The target is protoporphyrinogen oxidase: MLKKGAAYMINFKQENLNQLLKVMLISANKSYDAIKDYECTGEAVIFRVDFEYIDVSLMIVDMLGRSAARFNILPFAKPDTNEIDYIQFQVYSINEGNFKEVMDTM

The starting minibinder is: NQYKEFQELFNKIKDKSPSTLAFLAEVEFVIYLGLRKKDPKLAKKILKSAISHLEEALDLIENDPNVDVDSLPPIYSEEVISNDYEIYKKYYQ

Computed backbone of the complex, before any changes:
Amino acid sequence: MLKKGAAYMINFKQENLNQLLKVMLISANKSYDAIKDYECTGEAVIFRVDFEYIDVSLMIVDMLGRSAARFNILPFAKPDTNEIDYIQFQVYSINEGNFKEVMDTM
Amino acid sequence: NQYKEFQELFNKIKDKSPSTLAFLAEVEFVIYLGLRKKDPKLAKKILKSAISHLEEALDLIENDPNVDVDSLPPIYSEEVISNDYEIYKKYYQ
């Protein structure tokens, strides 16, 4: 495997994931400013959604699930409480074919 | 009351899938963990609700012809949901 070829494939996958996720999140978020702390790492795209926008989070989970995505979710509590503050999403990949079908039905 | 607010939002969702049910159960489990010492009666009720959502997810996976098992995300595969279901039941006892 060529060194430059392997590096290109990794960068392409990360950039493609970022582009697909931004389209998905615009669709889920619509006129809300619900998506916060959006960050691309070398391994994942990470963002959070405040609990008051849990309907946005549910829509994102549905779209990620139908896109055969690899992702994790982590609910975080408010300091010194039993109350959820926000949901953190960590997305590693999205199947582009499934994604297009999901977005076409929207 | 965060759980009541959550239930109201959840009830607005018309088309519940195995992935959304599993997600709801995970949120309920986190709420349960936060309440288990402070309000054990409410916490147990919430955990029971989480278990019921996982049962519904597994029932959809087994019985709903519109659910494509091979397309489930790995975080909410049948194996993961089934394992979480058994874990939550252990906490309930």

All structures and binding outcomes described here come from computation, and none has been measured in the lab.

Round 1 tries Y76W, which comes out about level with the starting design in the prediction. Tyr76, in a binder loop, rests against the target's Phe71. Tryptophan keeps that contact and also reaches the target's Val61 and Ile73. Covering more hydrophobic surface brings no clear advantage here, and the contacts don't say why. Tyr76 stays.

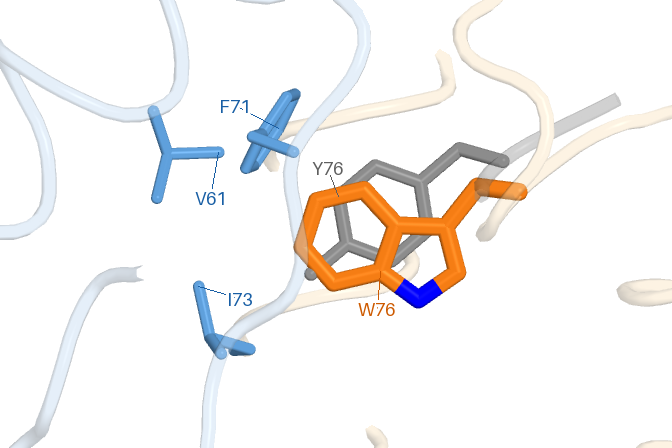
Y76W beside target Val61, Phe71 and Ile73, with the old side chain in gray, the new one in orange and target residues in blue. The close-ups each come from a single predicted structure, whose polar contacts are dashed; some don't hold up in repeat predictions, and the text doesn't count them.

Round 2, F6P, makes the design less likely to bind, by the model. Phe6 sits in the binder's first helix, with its ring against the target's Phe51 and Ile54. The proline variant has no reliable bound structure. Proline both removes the ring and lacks the backbone NH that a helix uses for hydrogen bonding, so either effect could be responsible.

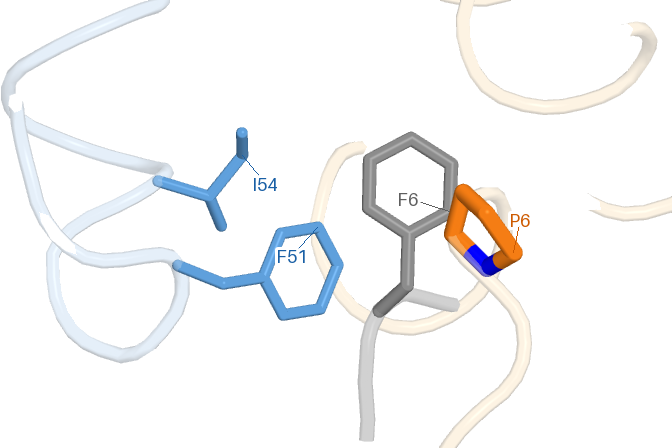
F6P laid onto the earlier design's pose, near target Phe51 and Ile54.

In round 3, P73H falls behind the starting design in the prediction. The binder's Pro73 lies in a loop and touches the target's Gly65 and Phe71. With histidine there, the model cannot place the binder with confidence. A plausible reading is that the compact proline ring fits this surface while holding the loop in shape.

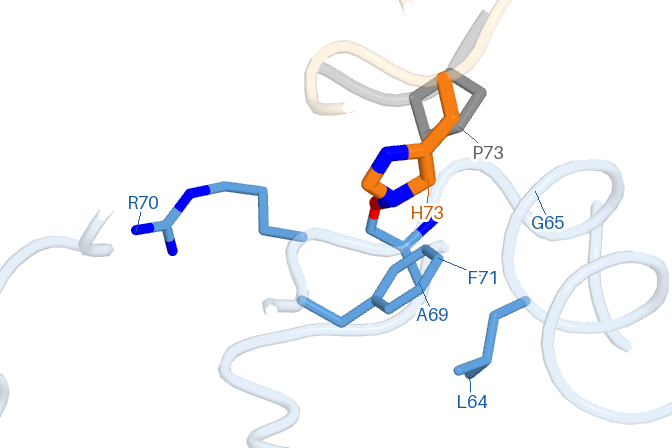
P73H with target Leu64, Gly65, Ala69, Arg70 and Phe71.

Round 4 brings E26F, and the model rates it less likely to bind. Glu26, in the binder's second helix, only grazes the target's Ile73. An aromatic ring might seem a good partner for isoleucine, but the variant yields no dependable pose. The glutamate may contribute something that its direct contacts don't reveal.

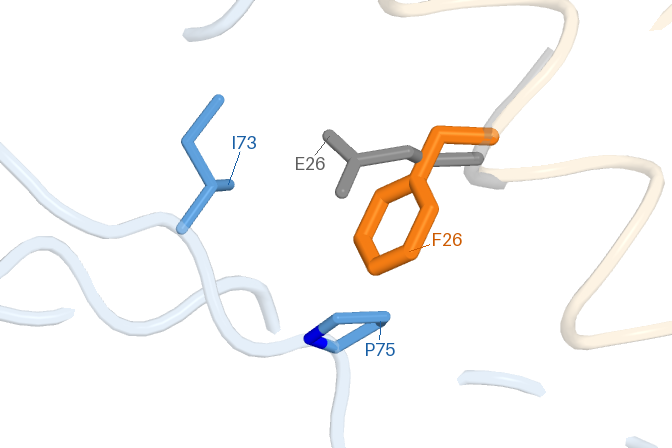
E26F near target Ile73 and Pro75.

With I75N in round 5, the design comes out behind. The binder's loop residue Ile75 lies against the target's Phe71 and Asn72, both in a strand. Asparagine is similar in size but polar, and the variant's placement is uncertain. The likely cost is the loss of a nonpolar partner for that phenylalanine ring. The starting sequence remains the best design so far.

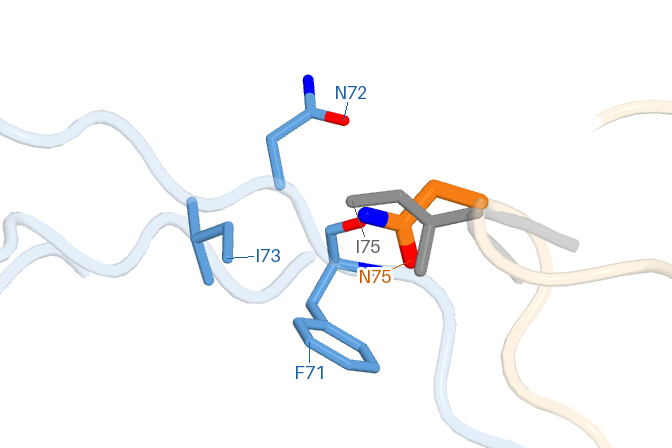
I75N overlaid on the earlier design's pose, with target Phe71, Asn72 and Ile73.

Round 6 tries E5Y, which comes out ahead in the prediction. Glu5, in the binder's first helix, has no consistent contact with the target. Tyrosine settles against the target's Phe51, Glu52 and Ile54 and makes a hydrogen bond to the backbone of Glu52. Elsewhere, the binder's Ile31 loses touch with the target's Ile84.

Tyrosine probably suits this spot because it offers a ring to the hydrophobic residues and can still hydrogen bond to the loop. Removing a negative charge near the target's Glu52 may also help. E5Y is carried forward.

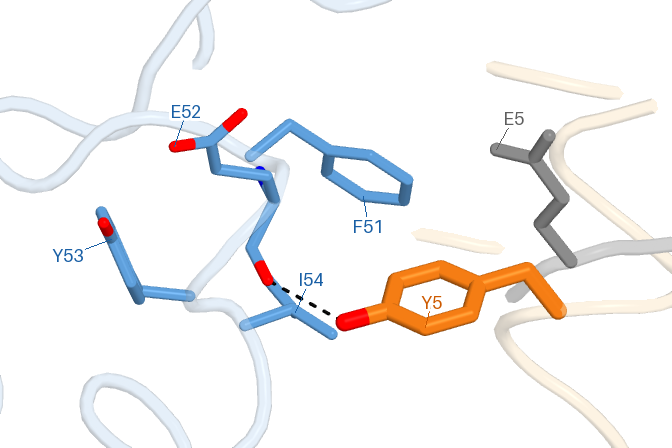
E5Y with target Phe51, Glu52, Tyr53 and Ile54.

Round 7 adds E26L, leaving the design much less likely to bind, by the model, than the best design so far. The glutamate's faint contact with the target's Ile73 gives way to a complex that cannot be modelled reliably. Leucine is comfortable in helices, so lost charge or polarity is a more plausible cause than a damaged backbone.

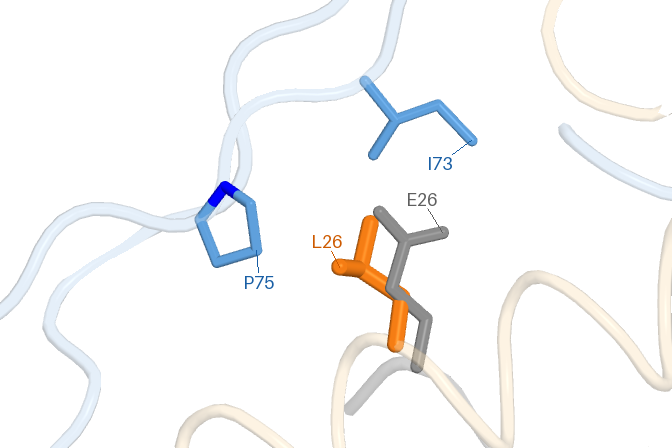
E26L beside target Ile73 and Pro75.

Q2F, in round 8, lands far behind in the prediction. Near the start of the binder's first helix, Gln2 fits against the target's Phe51, Glu83 and Ile84, and hydrogen bonds to the backbone of Ile84. The variant has no trustworthy pose. A phenylalanine side chain cannot supply that bond, and its bulk may be hard to accommodate.

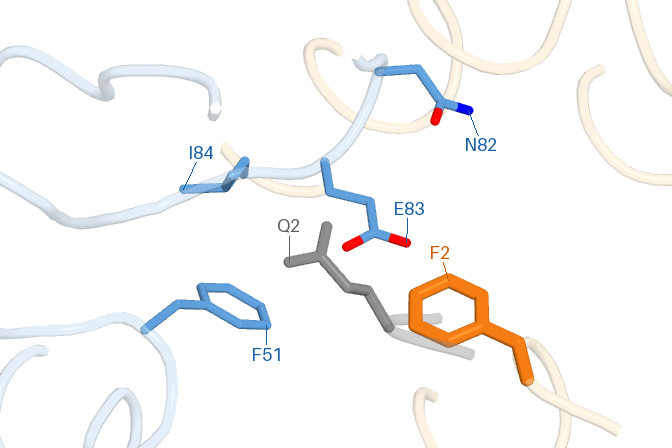
Q2F laid onto the earlier design's pose, with target Phe51, Asn82, Glu83 and Ile84.

Round 9 tests E26P, and binding becomes much less likely, by the model. Glu26 of the binder has only its marginal contact with the target's Ile73 to lose, yet no convincing complex emerges. Besides removing the charge, as the earlier mutations here do, proline probably disturbs the middle of the second helix.

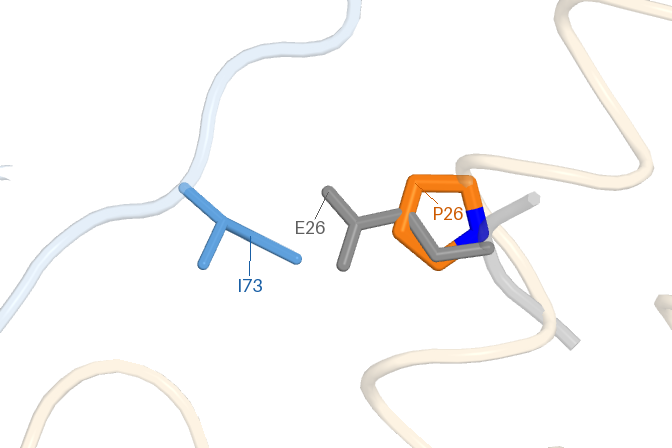
E26P next to target Ile73.

In round 10, P73Q comes out far behind the best design so far. The binder gives up the proline that meets the target's Gly65 and Phe71, and its bound position becomes uncertain. Histidine and glutamine are both larger, more polar and less constraining than proline, which supports the idea that this loop benefits from a small, rigid residue.

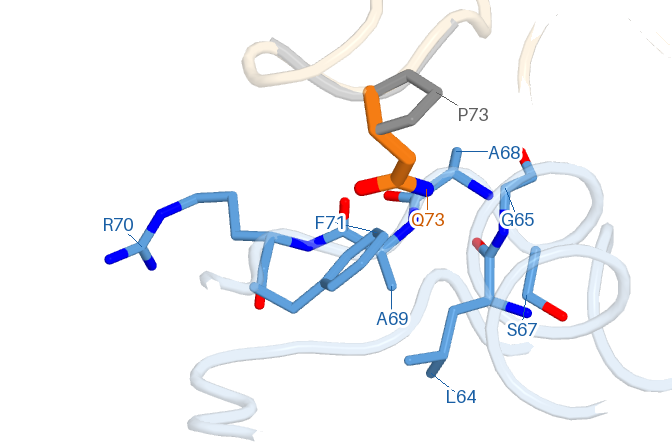
P73Q overlaid on the earlier design's pose, among target residues including Gly65, Ala68, Arg70 and Phe71.

Round 11 makes the mutation V30I, which is less likely to bind, by the model. Val30, on the binder's second helix, nestles against the target's Pro75 and Ile84. Isoleucine is only one carbon larger, but the model no longer settles on a pose. The space may already be well filled by valine.

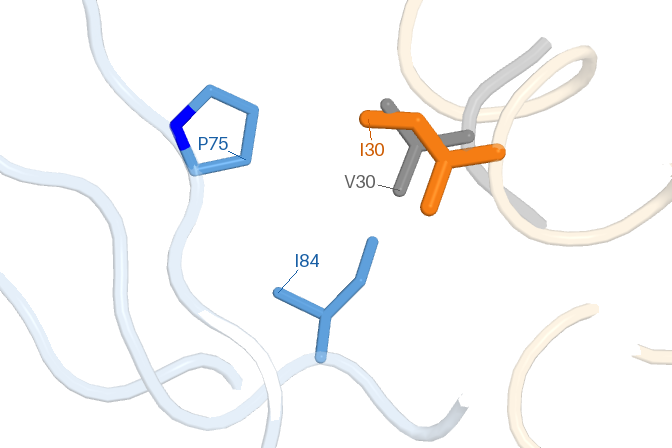
V30I with target Pro75 and Ile84.

F23V in round 12 puts the design far behind in the prediction. From the binder's second helix, Phe23 reaches Ile54, Ser57, Leu58 and Val61 on a target helix, along with Ile73 and Ile87 on the target's strands. The valine variant cannot be placed reliably. Valine is hydrophobic too, but it is presumably too short to fill the space between helix and strands.

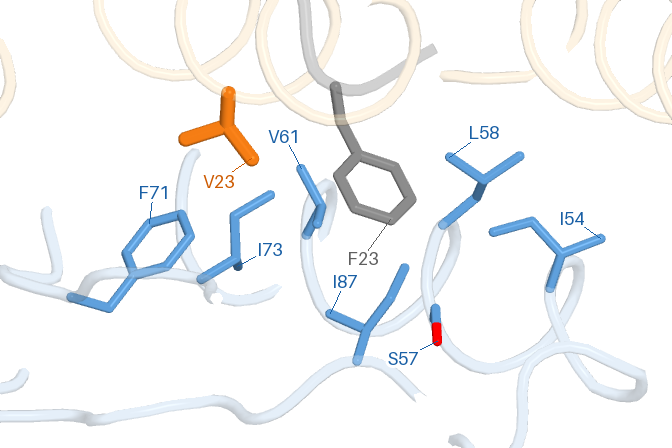
F23V among target Ile54, Ser57, Leu58, Val61, Phe71, Ile73 and Ile87.

Round 13 tries Q2H, and the model finds it much less likely to bind. No dependable arrangement replaces the glutamine's contacts with the target's Phe51, Glu83 and Ile84. Histidine can form hydrogen bonds, so polarity alone seems insufficient. Bonding to the target's Ile84 backbone may require the reach and geometry of the glutamine amide.

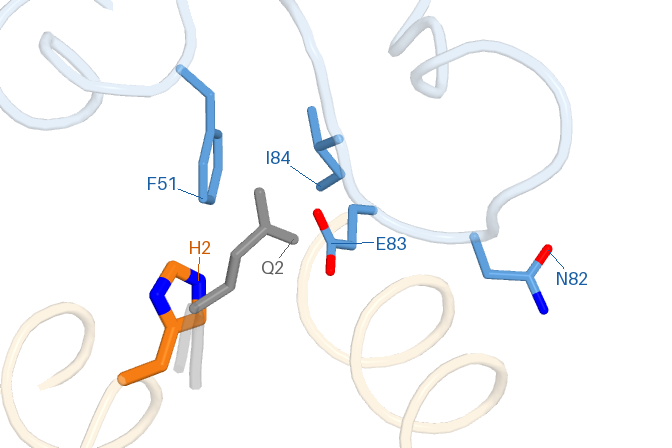
Q2H near target Phe51, Asn82, Glu83 and Ile84.

Round 14, L9A, makes the design more likely to bind, by the model. Leu9, in the binder's first helix, touches the target's Ile54 and Asp55, while alanine keeps only Asp55. The target's Leu58 also changes partners, gaining the binder's Phe10 and losing its Leu24.

The smaller side chain may let the first helix sit differently against the target, and it takes hydrophobic bulk away from a charged aspartate. The contacts alone don't establish which matters. L9A joins E5Y in the best design so far.

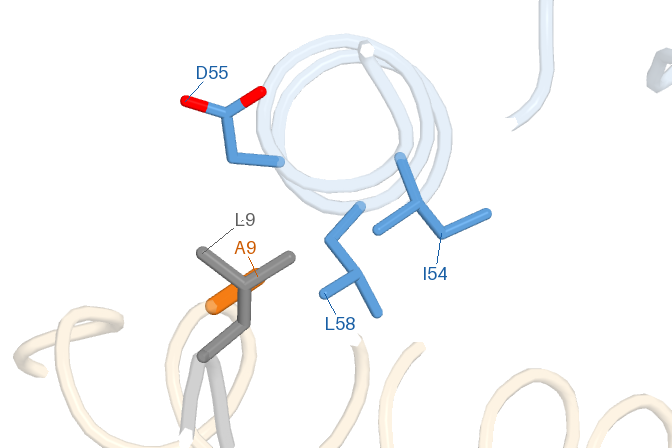
L9A with target Ile54, Asp55 and Leu58.

In round 15, E26M comes out behind. Where the binder's glutamate just brushes the target's Ile73, methionine makes contact with the target's Pro75, but that does not bring a better result. Phenylalanine, leucine, proline and methionine all replace a charge with a nonpolar group, suggesting a preference for polarity here that the contacts leave unexplained.

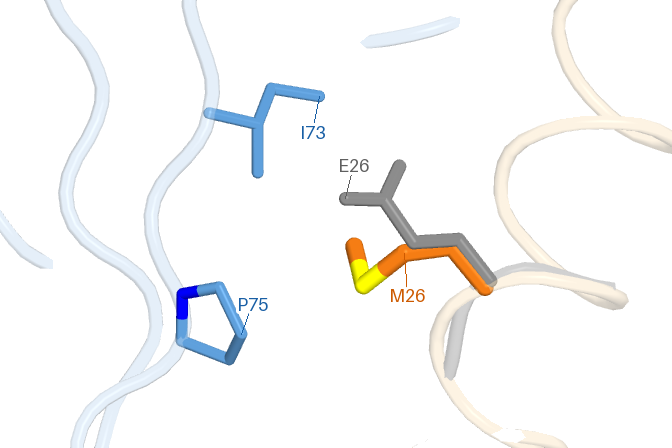
E26M alongside target Ile73 and Pro75.

Round 16 tests Q2L, which trails the best design so far by a wide margin. Leucine still touches the target's Phe51 but loses Glu83, Ile84 and the backbone hydrogen bond. The binder's Val30 picks up contact with the target's Pro75, without making up the difference. Together with Q2F and Q2H, this points to a specific role for the glutamine amide.

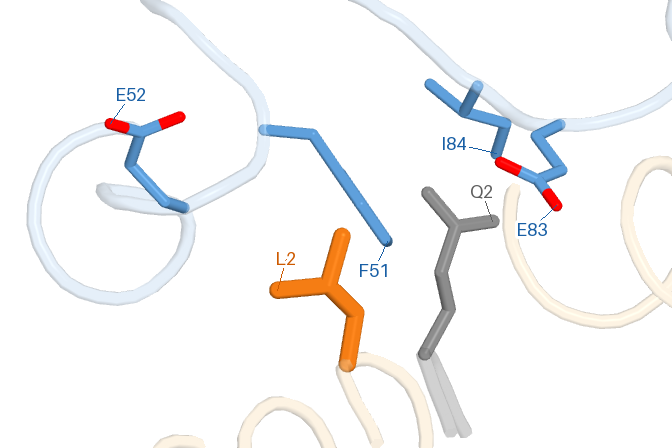
Q2L with target Phe51, Glu52, Glu83 and Ile84.

With S71F in round 17, binding is less likely, by the model. The binder's Ser71 is a loop residue that skims the target's Gly65, Ala68 and Asn98. Phenylalanine makes firmer contact with Ala68 alone. An alanine offers little surface to a large ring, which may be left mostly exposed. Ser71 stays.

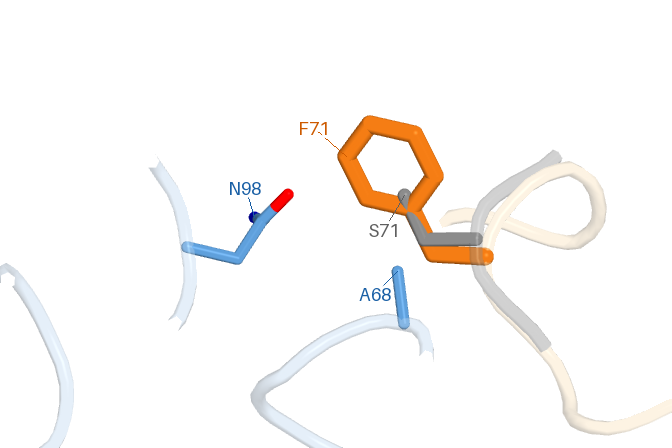
S71F near target Ala68 and Asn98.

Round 18 brings S19E, and the design drops far behind in the prediction. Ser19, early in the binder's second helix, sits just within reach of the target's Val61 and Gly65. The glutamate variant gives no reliable complex. One possibility is that a longer, charged side chain has neither room nor a suitable partner against this part of the target helix.

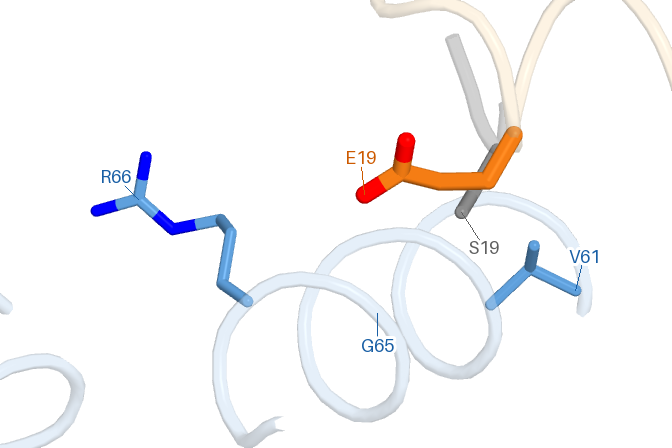
S19E with target Val61, Gly65 and Arg66.

Round 19 tries L24I, which comes out far ahead in the prediction. In the best design so far, Leu24 on the binder's second helix has no stable target contact, whereas isoleucine meets the target's Leu58. The binder's Thr20 also goes from simply touching the target's Asp62 to hydrogen bonding with it. Binder Tyr5 and Val30 gain contact with target Phe51 and Pro75 respectively, while binder Val27 loses Phe51.

Leucine and isoleucine have the same atoms, so shape is the likely explanation. Branching closer to the backbone may fit the target's Leu58 better and adjust how the helix sits. The mutation is kept.

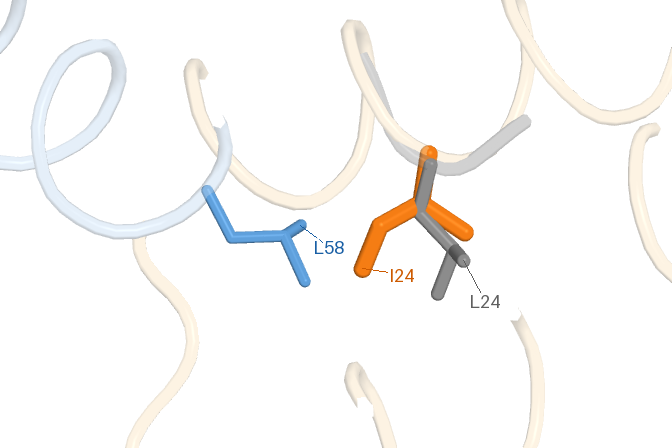
L24I beside target Leu58.

The best design overall is E5Y+L9A+L24I, which is much more likely to bind than the starting design, by the model, and has a confidently predicted interface. Its sequence is: NQYKYFQEAFNKIKDKSPSTLAFIAEVEFVIYLGLRKKDPKLAKKILKSAISHLEEALDLIENDPNVDVDSLPPIYSEEVISNDYEIYKKYYQ

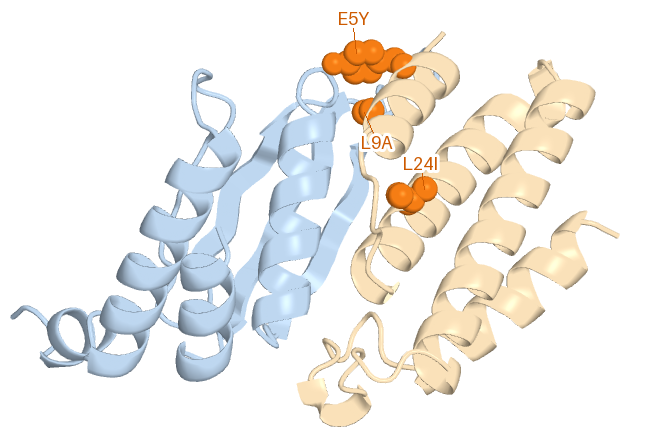
The whole final complex, with the target in pale blue, the binder in pale orange and the side chains changed by E5Y+L9A+L24I as orange spheres.

Against this target, the predictions favor a closely fitted hydrophobic core. The binder's Phe23 supplies a large ring between the target's helix and strands, while binder Phe6, Phe10, Ile13 and Ile24 gather around the target's Leu58. Isoleucine is preferred to leucine at binder position 24, at least with the favored small alanine at 9. Valine suits position 30, and the binder's loop does well with rigid Pro73 and nonpolar Ile75 against the target's Phe71. At position 76, tyrosine and tryptophan fare about equally.

Around that core, the predictions favor well-placed hydrogen bonds, from binder Gln2 to the target's Ile84 backbone and from binder Tyr5 to its Glu52 backbone. The final model also links binder Ser17 and Thr20 to the target's Asp62, and binder Lys38 to the target's Thr81 backbone, though no round tests those positions.

By the same predictions, the changes to avoid in the binder are replacing Gln2 or Pro73, shrinking Phe23, making Ile75 polar, putting proline into the helices and swapping Glu26 for a nonpolar residue. The larger side chains tried at positions 19, 30 and 71 also fall behind, so the model appears to reward the fit of a side chain more than its bulk.